# Side-chain replacements in a minibinder for a ribonucleotide reductase activator

The target is the anaerobic ribonucleoside-triphosphate reductase-activating protein from Leptolinea tardivitalis.

Target sequence: MKIRLAGIAKESVTDGPGLRIVLFFQGCAHFCEGCHNPQTWPMQGGDEYDVNDLISGLPDSPLIRGVTLSGGDPFYQAEAALAVATEFKRRNKDVWTYTGYTWEELMASDETRRELVRASDVLVDGPFVRLLMDPSQPFRGSTNQRLISVSESLKEGKIIEWQRL

Starting binder: LDEIFEFASKYLTEEELKLLKKVFKRKIRRRKAAGHDTDEDVRRTLARRLVYAFIEFSENGISVKEIYDFFFN

Folding the sequences together gives this model.
């Protein structure tokens, strides 16, 4: 199974809580105005990896709290993203997934995309909207985006936003 | 920046705080080398995030040696 990435950060503290590995997925067709990473839009850009080789090369350390799936949009590579998320959950690490899709769109989509949502601890959903940008908001680019606690939202049958505490 | 590190000193040992500052300087240096912004707001945000990460390391019993080895080896 192949995965295409625009970049890898192995010690981020700014793309989710704690110290994290960040995978910046290549490929995005949301075309958000003012996107911070338009270089990630082409589906054929970035570098290709075997998913298992990629995972083996990532740090496996008690310092790492989790993985962040970001970049373009990981849901354009949902099978590969799910393989990564599944492995980090197996390591007892959390999974944060950024997407330009909404929860509602994803839960009405194919099974692989729904499985990736279920494998995520937090889903940061919604397109970036430049007019709603708020730099004071941690972990989101614009105020229309939600930080969704996935397991609680599934349990309650409604969107439960993630609380930092 | 001094108030952020003073806050951290309530939760971290002197050795942990010294290492945090080394990691902070390294991240700022790498950010500059990559052509990214390093103004005061960016520096304060990074410092706060590192403080919370280091407090988490300390609460989880991660040694200074383990932290050093991760970032510098």
């Amino acid at each position: 199974m192949k995965i295409r990435l625009a970049g890898i950060a192995k010690e981020s503290v700014t793309d989710g809580p704690g110290l994290r590995i960040v995978l910046f997925f290549q490929g995005c067709a949301h075309f958000c105005e003012g996107c911070h990473n338009p270089q990630t839009w082409p589906m054929q850009g970035g570098d290709e990896y075997d998913v298992n080789d990629l995972i083996s090369g990532l740090p496996d350390s008690p310092l790492i709290r989790g993985v962040t799936l970001s970049g373009g949009d990981p849901f354009y590579q949902a099978e590969a993203a799910l393989a990564v998320a599944t492995e980090f959950k197996r390591r007892n690490k959390d999974v944060w997934t950024y997407t330009g899709y909404t929860w509602e769109e994803l839960m009405a989509s194919d099974e692989t995309r729904r499985e990736l949502v279920r494998a995520s601890d937090v889903l940061v959903d919604g397109p970036f909207v430049r007019l709603l940008m708020d730099p004071s908001q941690p972990f989101r680019g614009s105020t229309n985006q939600r930080l969704i606690s996935v397991s609680e939202s599934l349990k309650e049958g409604k969107i439960i936003e993630w609380q930092r505490l | 920046l001094d108030e952020i590190f003073e806050f951290a000193s309530k939760y971290l040992t002197e050795e942990e705080l010294k290492l945090l500052k080394k990691v902070f300087k390294r991240k700022i240096r790498r950010r500059k080398a990559a052509g990214h912004d390093t103004d005061e707001d960016v520096r304060r945000t990074l410092a706060r995030r590192l403080v919370y990460a280091f407090i988490e390391f300390s609460e989880n019993g991660i040694s200074v040696k383990e932290i050093y080895d991760f970032f510098f080896n």

All structures and outcomes here are computed predictions, and none has been tested by experiment.

## 1. R49L + F71I

The calculation strongly disfavors R49L + F71I relative to the starting design, which remains the current lead. In binder helix 3, Leu49 keeps the arginine's contacts with target Val13 and Phe139 and adds Thr14. In helix 4, Phe71 rests against target Glu11 and Leu19, but the smaller Ile71 makes no lasting contact, and the binder changes position. Losing the ring may be the cause, although the two replacements cannot be separated.

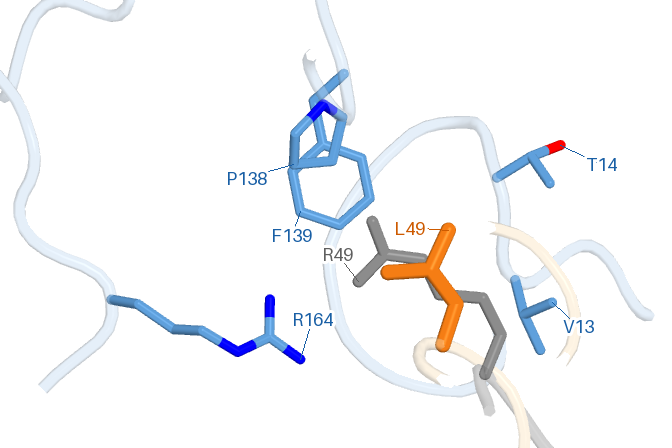
R49L near target Val13, Thr14 and Phe139, with the old side chain in gray, the new one in orange and target residues in blue. In every panel, a dashed line is a polar contact in that particular model; the text goes by what most predictions agree on, which may be fewer bonds.

## 2. F70Y

F70Y is predicted to bind better and becomes the current lead. Phe70, in binder helix 4, lies against a largely nonpolar patch formed by target Leu19, Pro59, Ser61, Leu63 and Ile64. Tyrosine preserves all of these contacts and adds a hydrogen bond to the backbone of target Lys10. The gain probably comes from giving a ring that already fits a hydroxyl within reach of a polar partner.

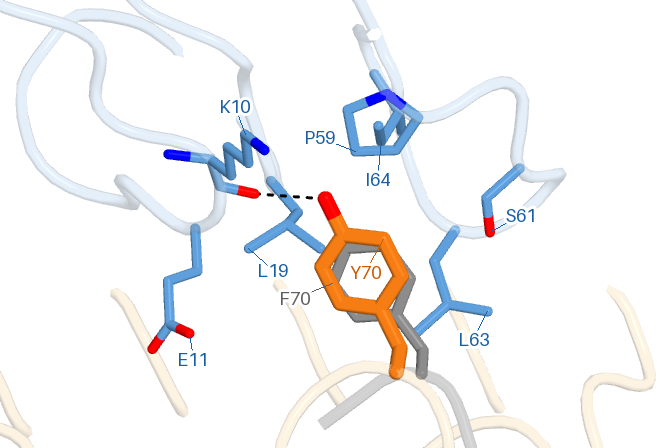
F70Y among target Lys10, Leu19, Pro59, Ser61, Leu63 and Ile64.

## 3. E66R

With E66R, the variant ranks about level with the current lead and is not kept. Glu66, in binder helix 4, only grazes target Leu63, while the arginine leans against target Pro62. Since reversing the charge makes so little difference, this position seems to be peripheral.

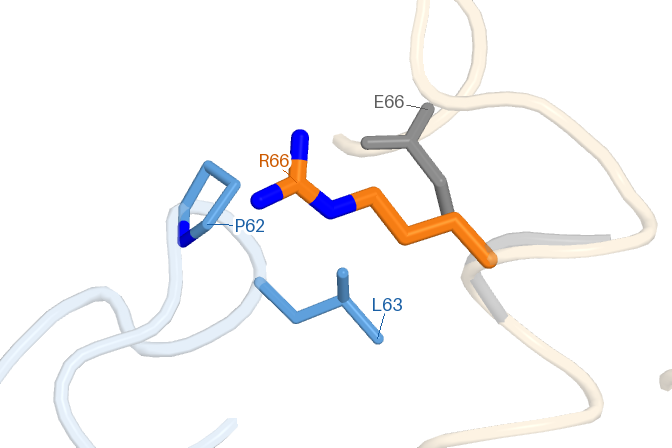
E66R beside target Pro62 and Leu63.

## 4. E3D + L46Q

E3D + L46Q ranks far worse than the current lead. Glu3, in binder helix 1, has no persistent contact with the target, and Leu46, in helix 3, just brushes target Val13 and Thr14. The variant cannot be placed reliably on the target. Such sparse contacts do not explain the loss, and this pair alone cannot show which replacement is responsible.

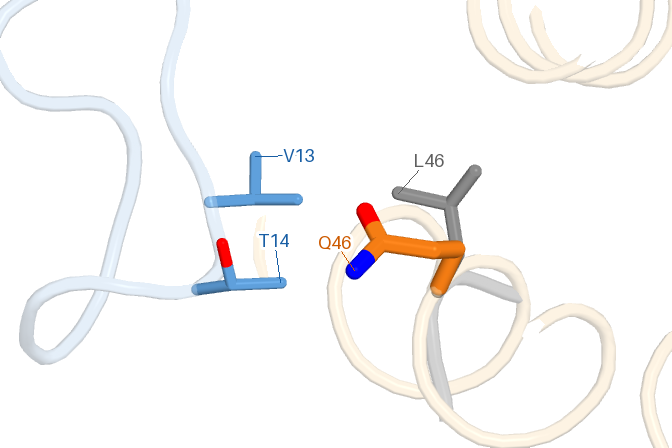
L46Q near target Val13 and Thr14, with the variant superimposed on the earlier design's pose.

## 5. F57W

The calculation disfavors F57W. Phe57, in binder helix 3, sits against target Leu19 and Leu63. Tryptophan still touches both and adds a hydrogen bond to the Leu63 backbone, so the contacts alone do not account for the result. The larger ring may fit less comfortably, a reminder that an extra hydrogen bond need not improve a design.

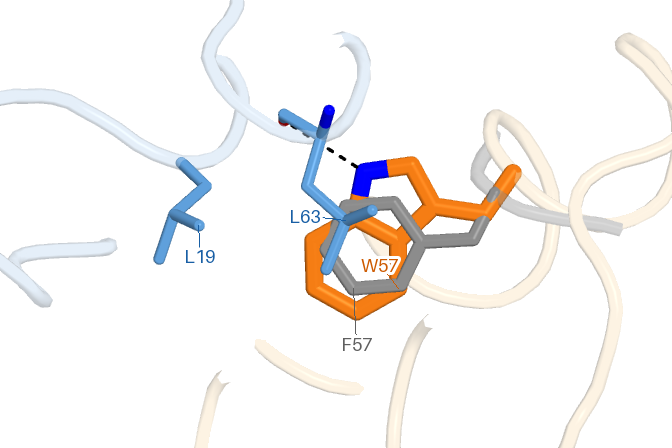
F57W against target Leu19 and Leu63.

## 6. L46Q

On its own, L46Q is predicted to bind far worse, so it does not need E3D to do harm. The binder again has no dependable placement, even though Leu46 makes only glancing contact with target Val13 and Thr14. One possibility is that the leucine supports the binder's own helix packing, a job for which polar glutamine is poorly suited.

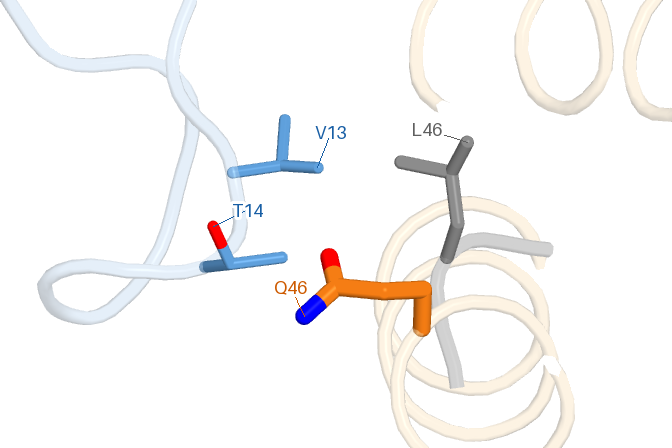
L46Q next to target Val13 and Thr14.

## 7. E66Y + I67W

The pair E66Y + I67W is strongly disfavored by the calculation. In binder helix 4, Ile67 rests on target Leu63, which Glu66 only skims. With aromatic rings at both positions, the model finds no convincing arrangement of the complex. Crowding by tryptophan is plausible, given that position 66 tolerates arginine, but neither replacement is tested alone.

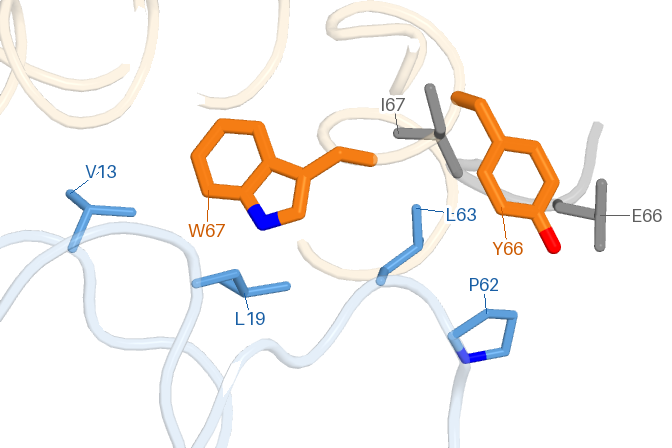
E66Y + I67W near target Val13, Leu19, Pro62 and Leu63.

## 8. K27Y

K27Y ranks worse than the current lead. Lys27, in binder helix 2, lies along target Glu11, forming a salt bridge with its side chain and a hydrogen bond with its backbone. Tyrosine retains a backbone hydrogen bond and touches target Val13, but gives up the salt bridge and the packing against Glu11. The new nonpolar contact apparently does not make up for them.

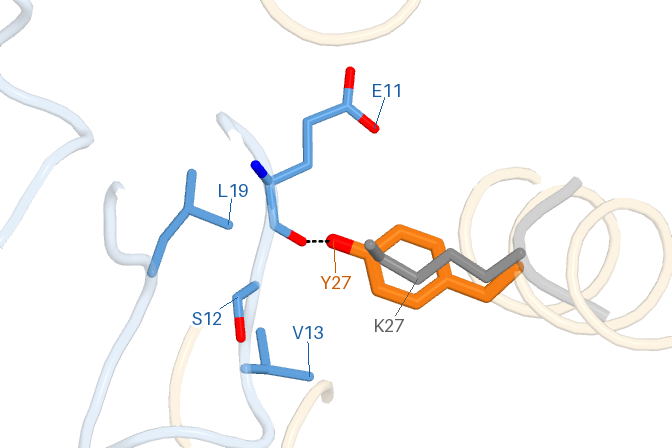
K27Y beside target Glu11, Ser12 and Val13.

## 9. K27E

Predicted binding is far worse with K27E, and the binder's position becomes uncertain. The replacement removes the lysine's salt bridge and puts a negative charge where it would face target Glu11. Likely repulsion would explain why glutamate fares worse than neutral tyrosine, and both variants point to a preference for positive charge here.

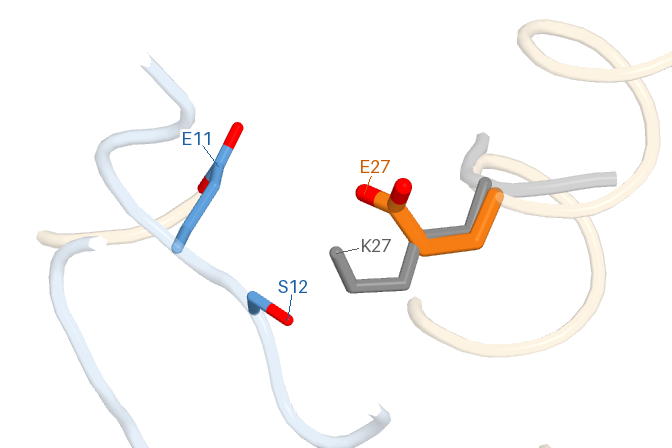
K27E near target Glu11 and Ser12.

## 10. I62L

I62L ranks far below the current lead. Ile62, in the loop between binder helices 3 and 4, nestles against target Pro62 and Leu63. With leucine, no trustworthy pose emerges. The two side chains match in size and are both hydrophobic, so shape may be what matters: isoleucine branches closer to the backbone, which could set both its fit and the loop's conformation.

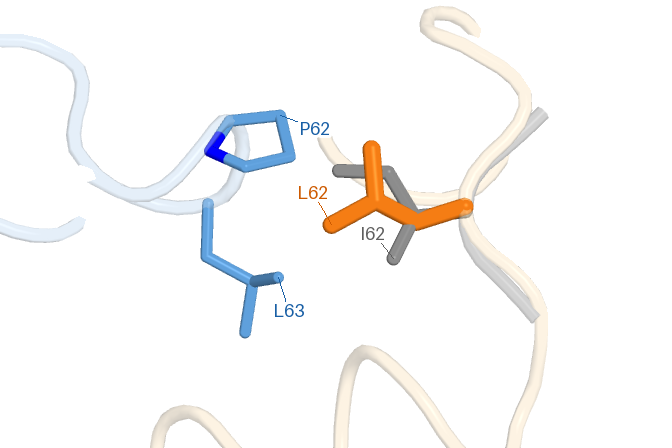
I62L by target Pro62 and Leu63, with the variant overlaid on the earlier design's pose.

## 11. F57N

The calculation strongly disfavors F57N. A small polar amide takes the place of the ring that covers target Leu19 and Leu63, and the model can no longer dock the binder with confidence. Together with F57W, this suggests that the site needs a substantial nonpolar side chain, with phenylalanine closer to the preferred size than tryptophan.

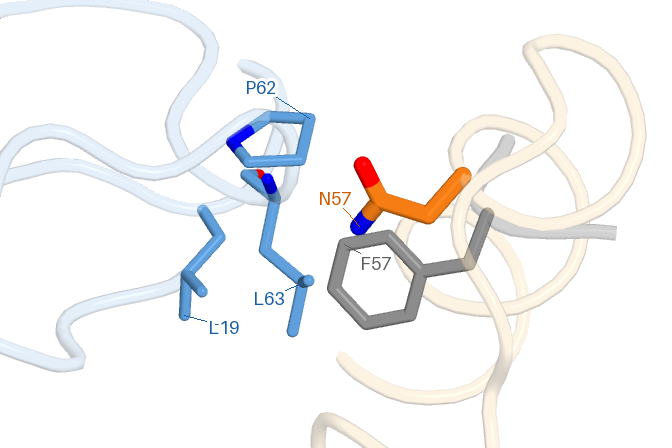
F57N near target Leu19, Pro62 and Leu63, with the variant superimposed on the earlier design's pose.

## 12. D37S + Y52D

D37S + Y52D is favored by the calculation and becomes the current lead, carrying F70Y with it. Binder position 37, in a loop, makes no sustained target contact as either aspartate or serine. In helix 3, Tyr52 also lacks a stable partner on the target, whereas Asp52 forms a salt bridge with target Arg164. That charge pair is a plausible source of the gain, but a contribution from D37S cannot be excluded.

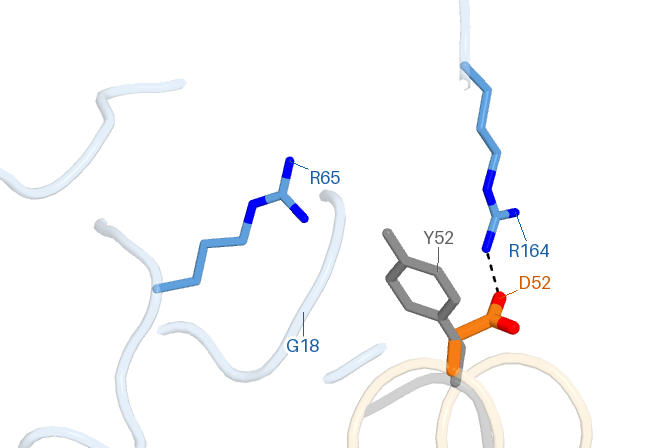
Y52D with target Gly18, Arg65 and Arg164.

## 13. Y70E + F71Y

Against the new lead, Y70E + F71Y is predicted to bind far worse. In binder helix 4, Tyr70 covers the patch around target Leu19 and Leu63 and hydrogen-bonds to the Lys10 backbone, while Phe71 meets target Glu11 and Leu19. The variant has no well-defined position on the target. Trading a ring for a carboxylate on a nonpolar surface is probably costly, though the added hydroxyl at position 71 may also play a part.

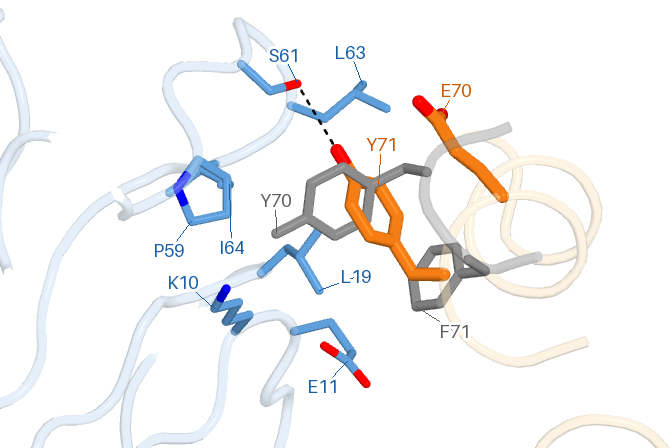
Y70E + F71Y among target Lys10, Glu11, Leu19, Leu63 and Ile64.

## 14. R26I

R26I ranks far worse. Arg26, in binder helix 2, joins Lys27 and Arg30 in forming salt bridges with target Glu11. Isoleucine is shorter and uncharged, and the predicted complex becomes unreliable. The neighboring basic residues seem unable to compensate for the missing arginine.

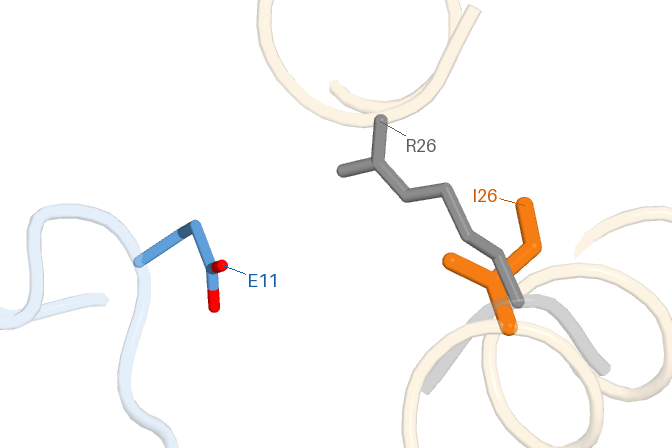
R26I near target Glu11.

## 15. L46Q

Applied to the lead that now includes D37S + Y52D, L46Q is again strongly disfavored by the calculation. This time the binder can be placed, and Gln46 grazes target Val13 and Thr14 much as leucine does. The losses occur elsewhere: binder Lys27 loses its salt bridge with target Glu11, binder Leu50 its packing against target Val13, and binder Ala53 its contact with target Gly18. This fits the idea that Leu46 helps hold other interface residues in position.

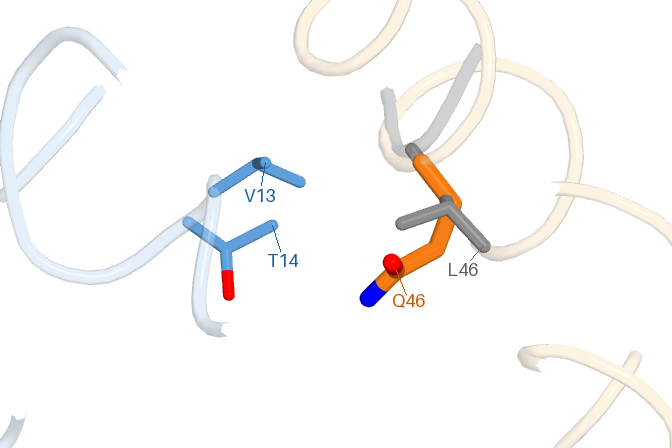
L46Q alongside target Val13 and Thr14.

## 16. L50V

The L50V variant is predicted to bind worse than the current lead. Leu50, in binder helix 3, presses against target Val13, which the shorter valine hardly reaches. Binder Lys27 picks up a contact with that target residue, but binder Ala53 loses its contact with target Gly18. Hydrophobic character alone seems insufficient here without leucine's length.

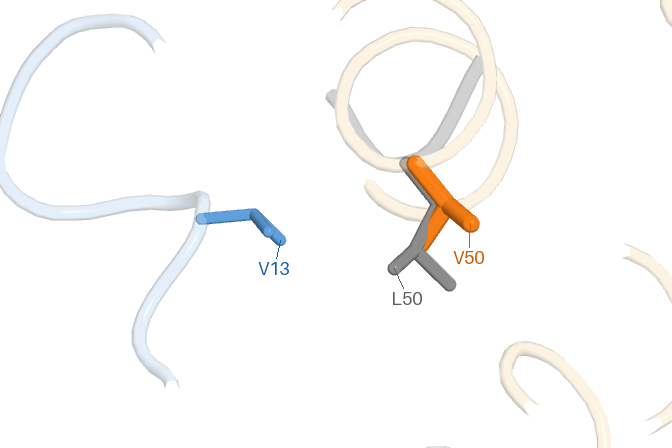
L50V facing target Val13.

## 17. I67M + Y70N

I67M + Y70N ranks far worse, leaving the current lead in place. In binder helix 4, flexible methionine replaces the isoleucine that rests on target Leu63. Asparagine removes the ring that spans the neighboring nonpolar patch and is probably too short to reach the backbone of target Lys10. The model cannot settle on a binding arrangement. As with Y70E, loss of the ring is a likely cause, but it is not isolated from the accompanying replacement.

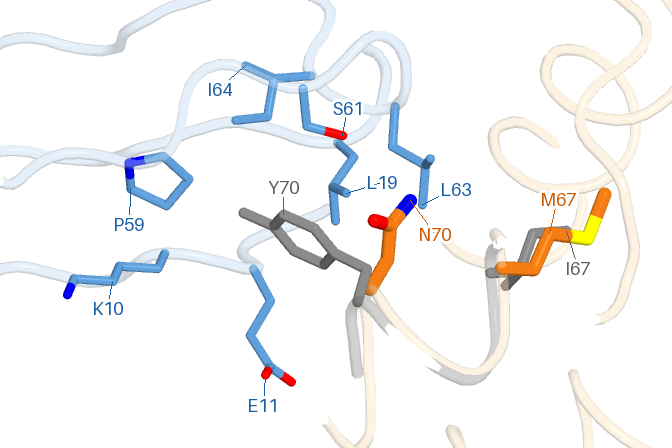
I67M + Y70N near target Lys10, Leu19, Leu63 and Ile64, with the variant overlaid on the earlier design's pose.

## What the predictions favor

The best design overall is variant 12, which carries D37S + Y52D + F70Y. It ranks far better than the starting design, and its interface is predicted with confidence.

Final binder: LDEIFEFASKYLTEEELKLLKKVFKRKIRRRKAAGHSTDEDVRRTLARRLVDAFIEFSENGISVKEIYDYFFN

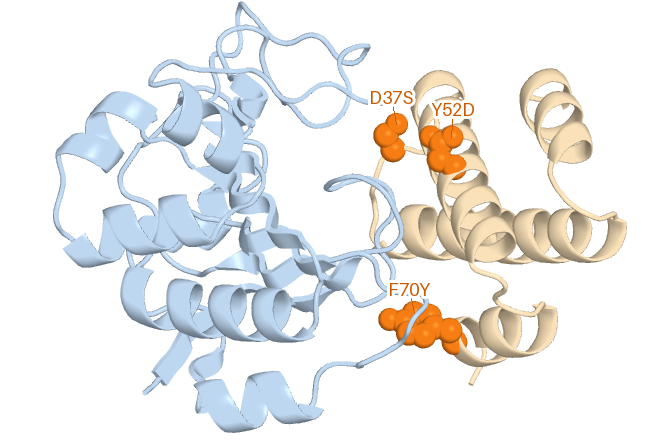
The whole final complex, with the target in pale blue, the binder in pale orange and the side chains that differ from the start as orange spheres.

The predictions favor closely fitted hydrophobic side chains over the target's loop surface around Leu19, Pro62 and Leu63, supplied by binder Phe57, Ile62, Ile67, Tyr70 and Phe71. Tyrosine is preferred at position 70, where it also bonds to the backbone of target Lys10. Evidence for Ile67 and Phe71 is less direct, since they change only in pairs. Nearby, binder Leu50 and Arg49 cover target Val13, binder Ala53 meets target Gly18, and binder Leu46 appears to provide support.

Around these contacts, the predictions favor complementary charges. Binder Arg26, Lys27 and Arg30 engage target Glu11, binder Glu56 pairs with target Arg65, and binder Asp52 pairs with target Arg164, which also lies close to the like-charged binder Arg49. Arg30 and Glu56 are never varied, and Asp52 arrives only together with Ser37.

The changes to avoid, by these calculations, are removing positive charge at binder positions 26 or 27, putting glutamine at 46 or a small polar residue at 57, and probably giving up the ring at 70. Even replacements that stay hydrophobic are disfavored when they alter the fit, whether larger at 57, shorter at 50 or differently branched at 62.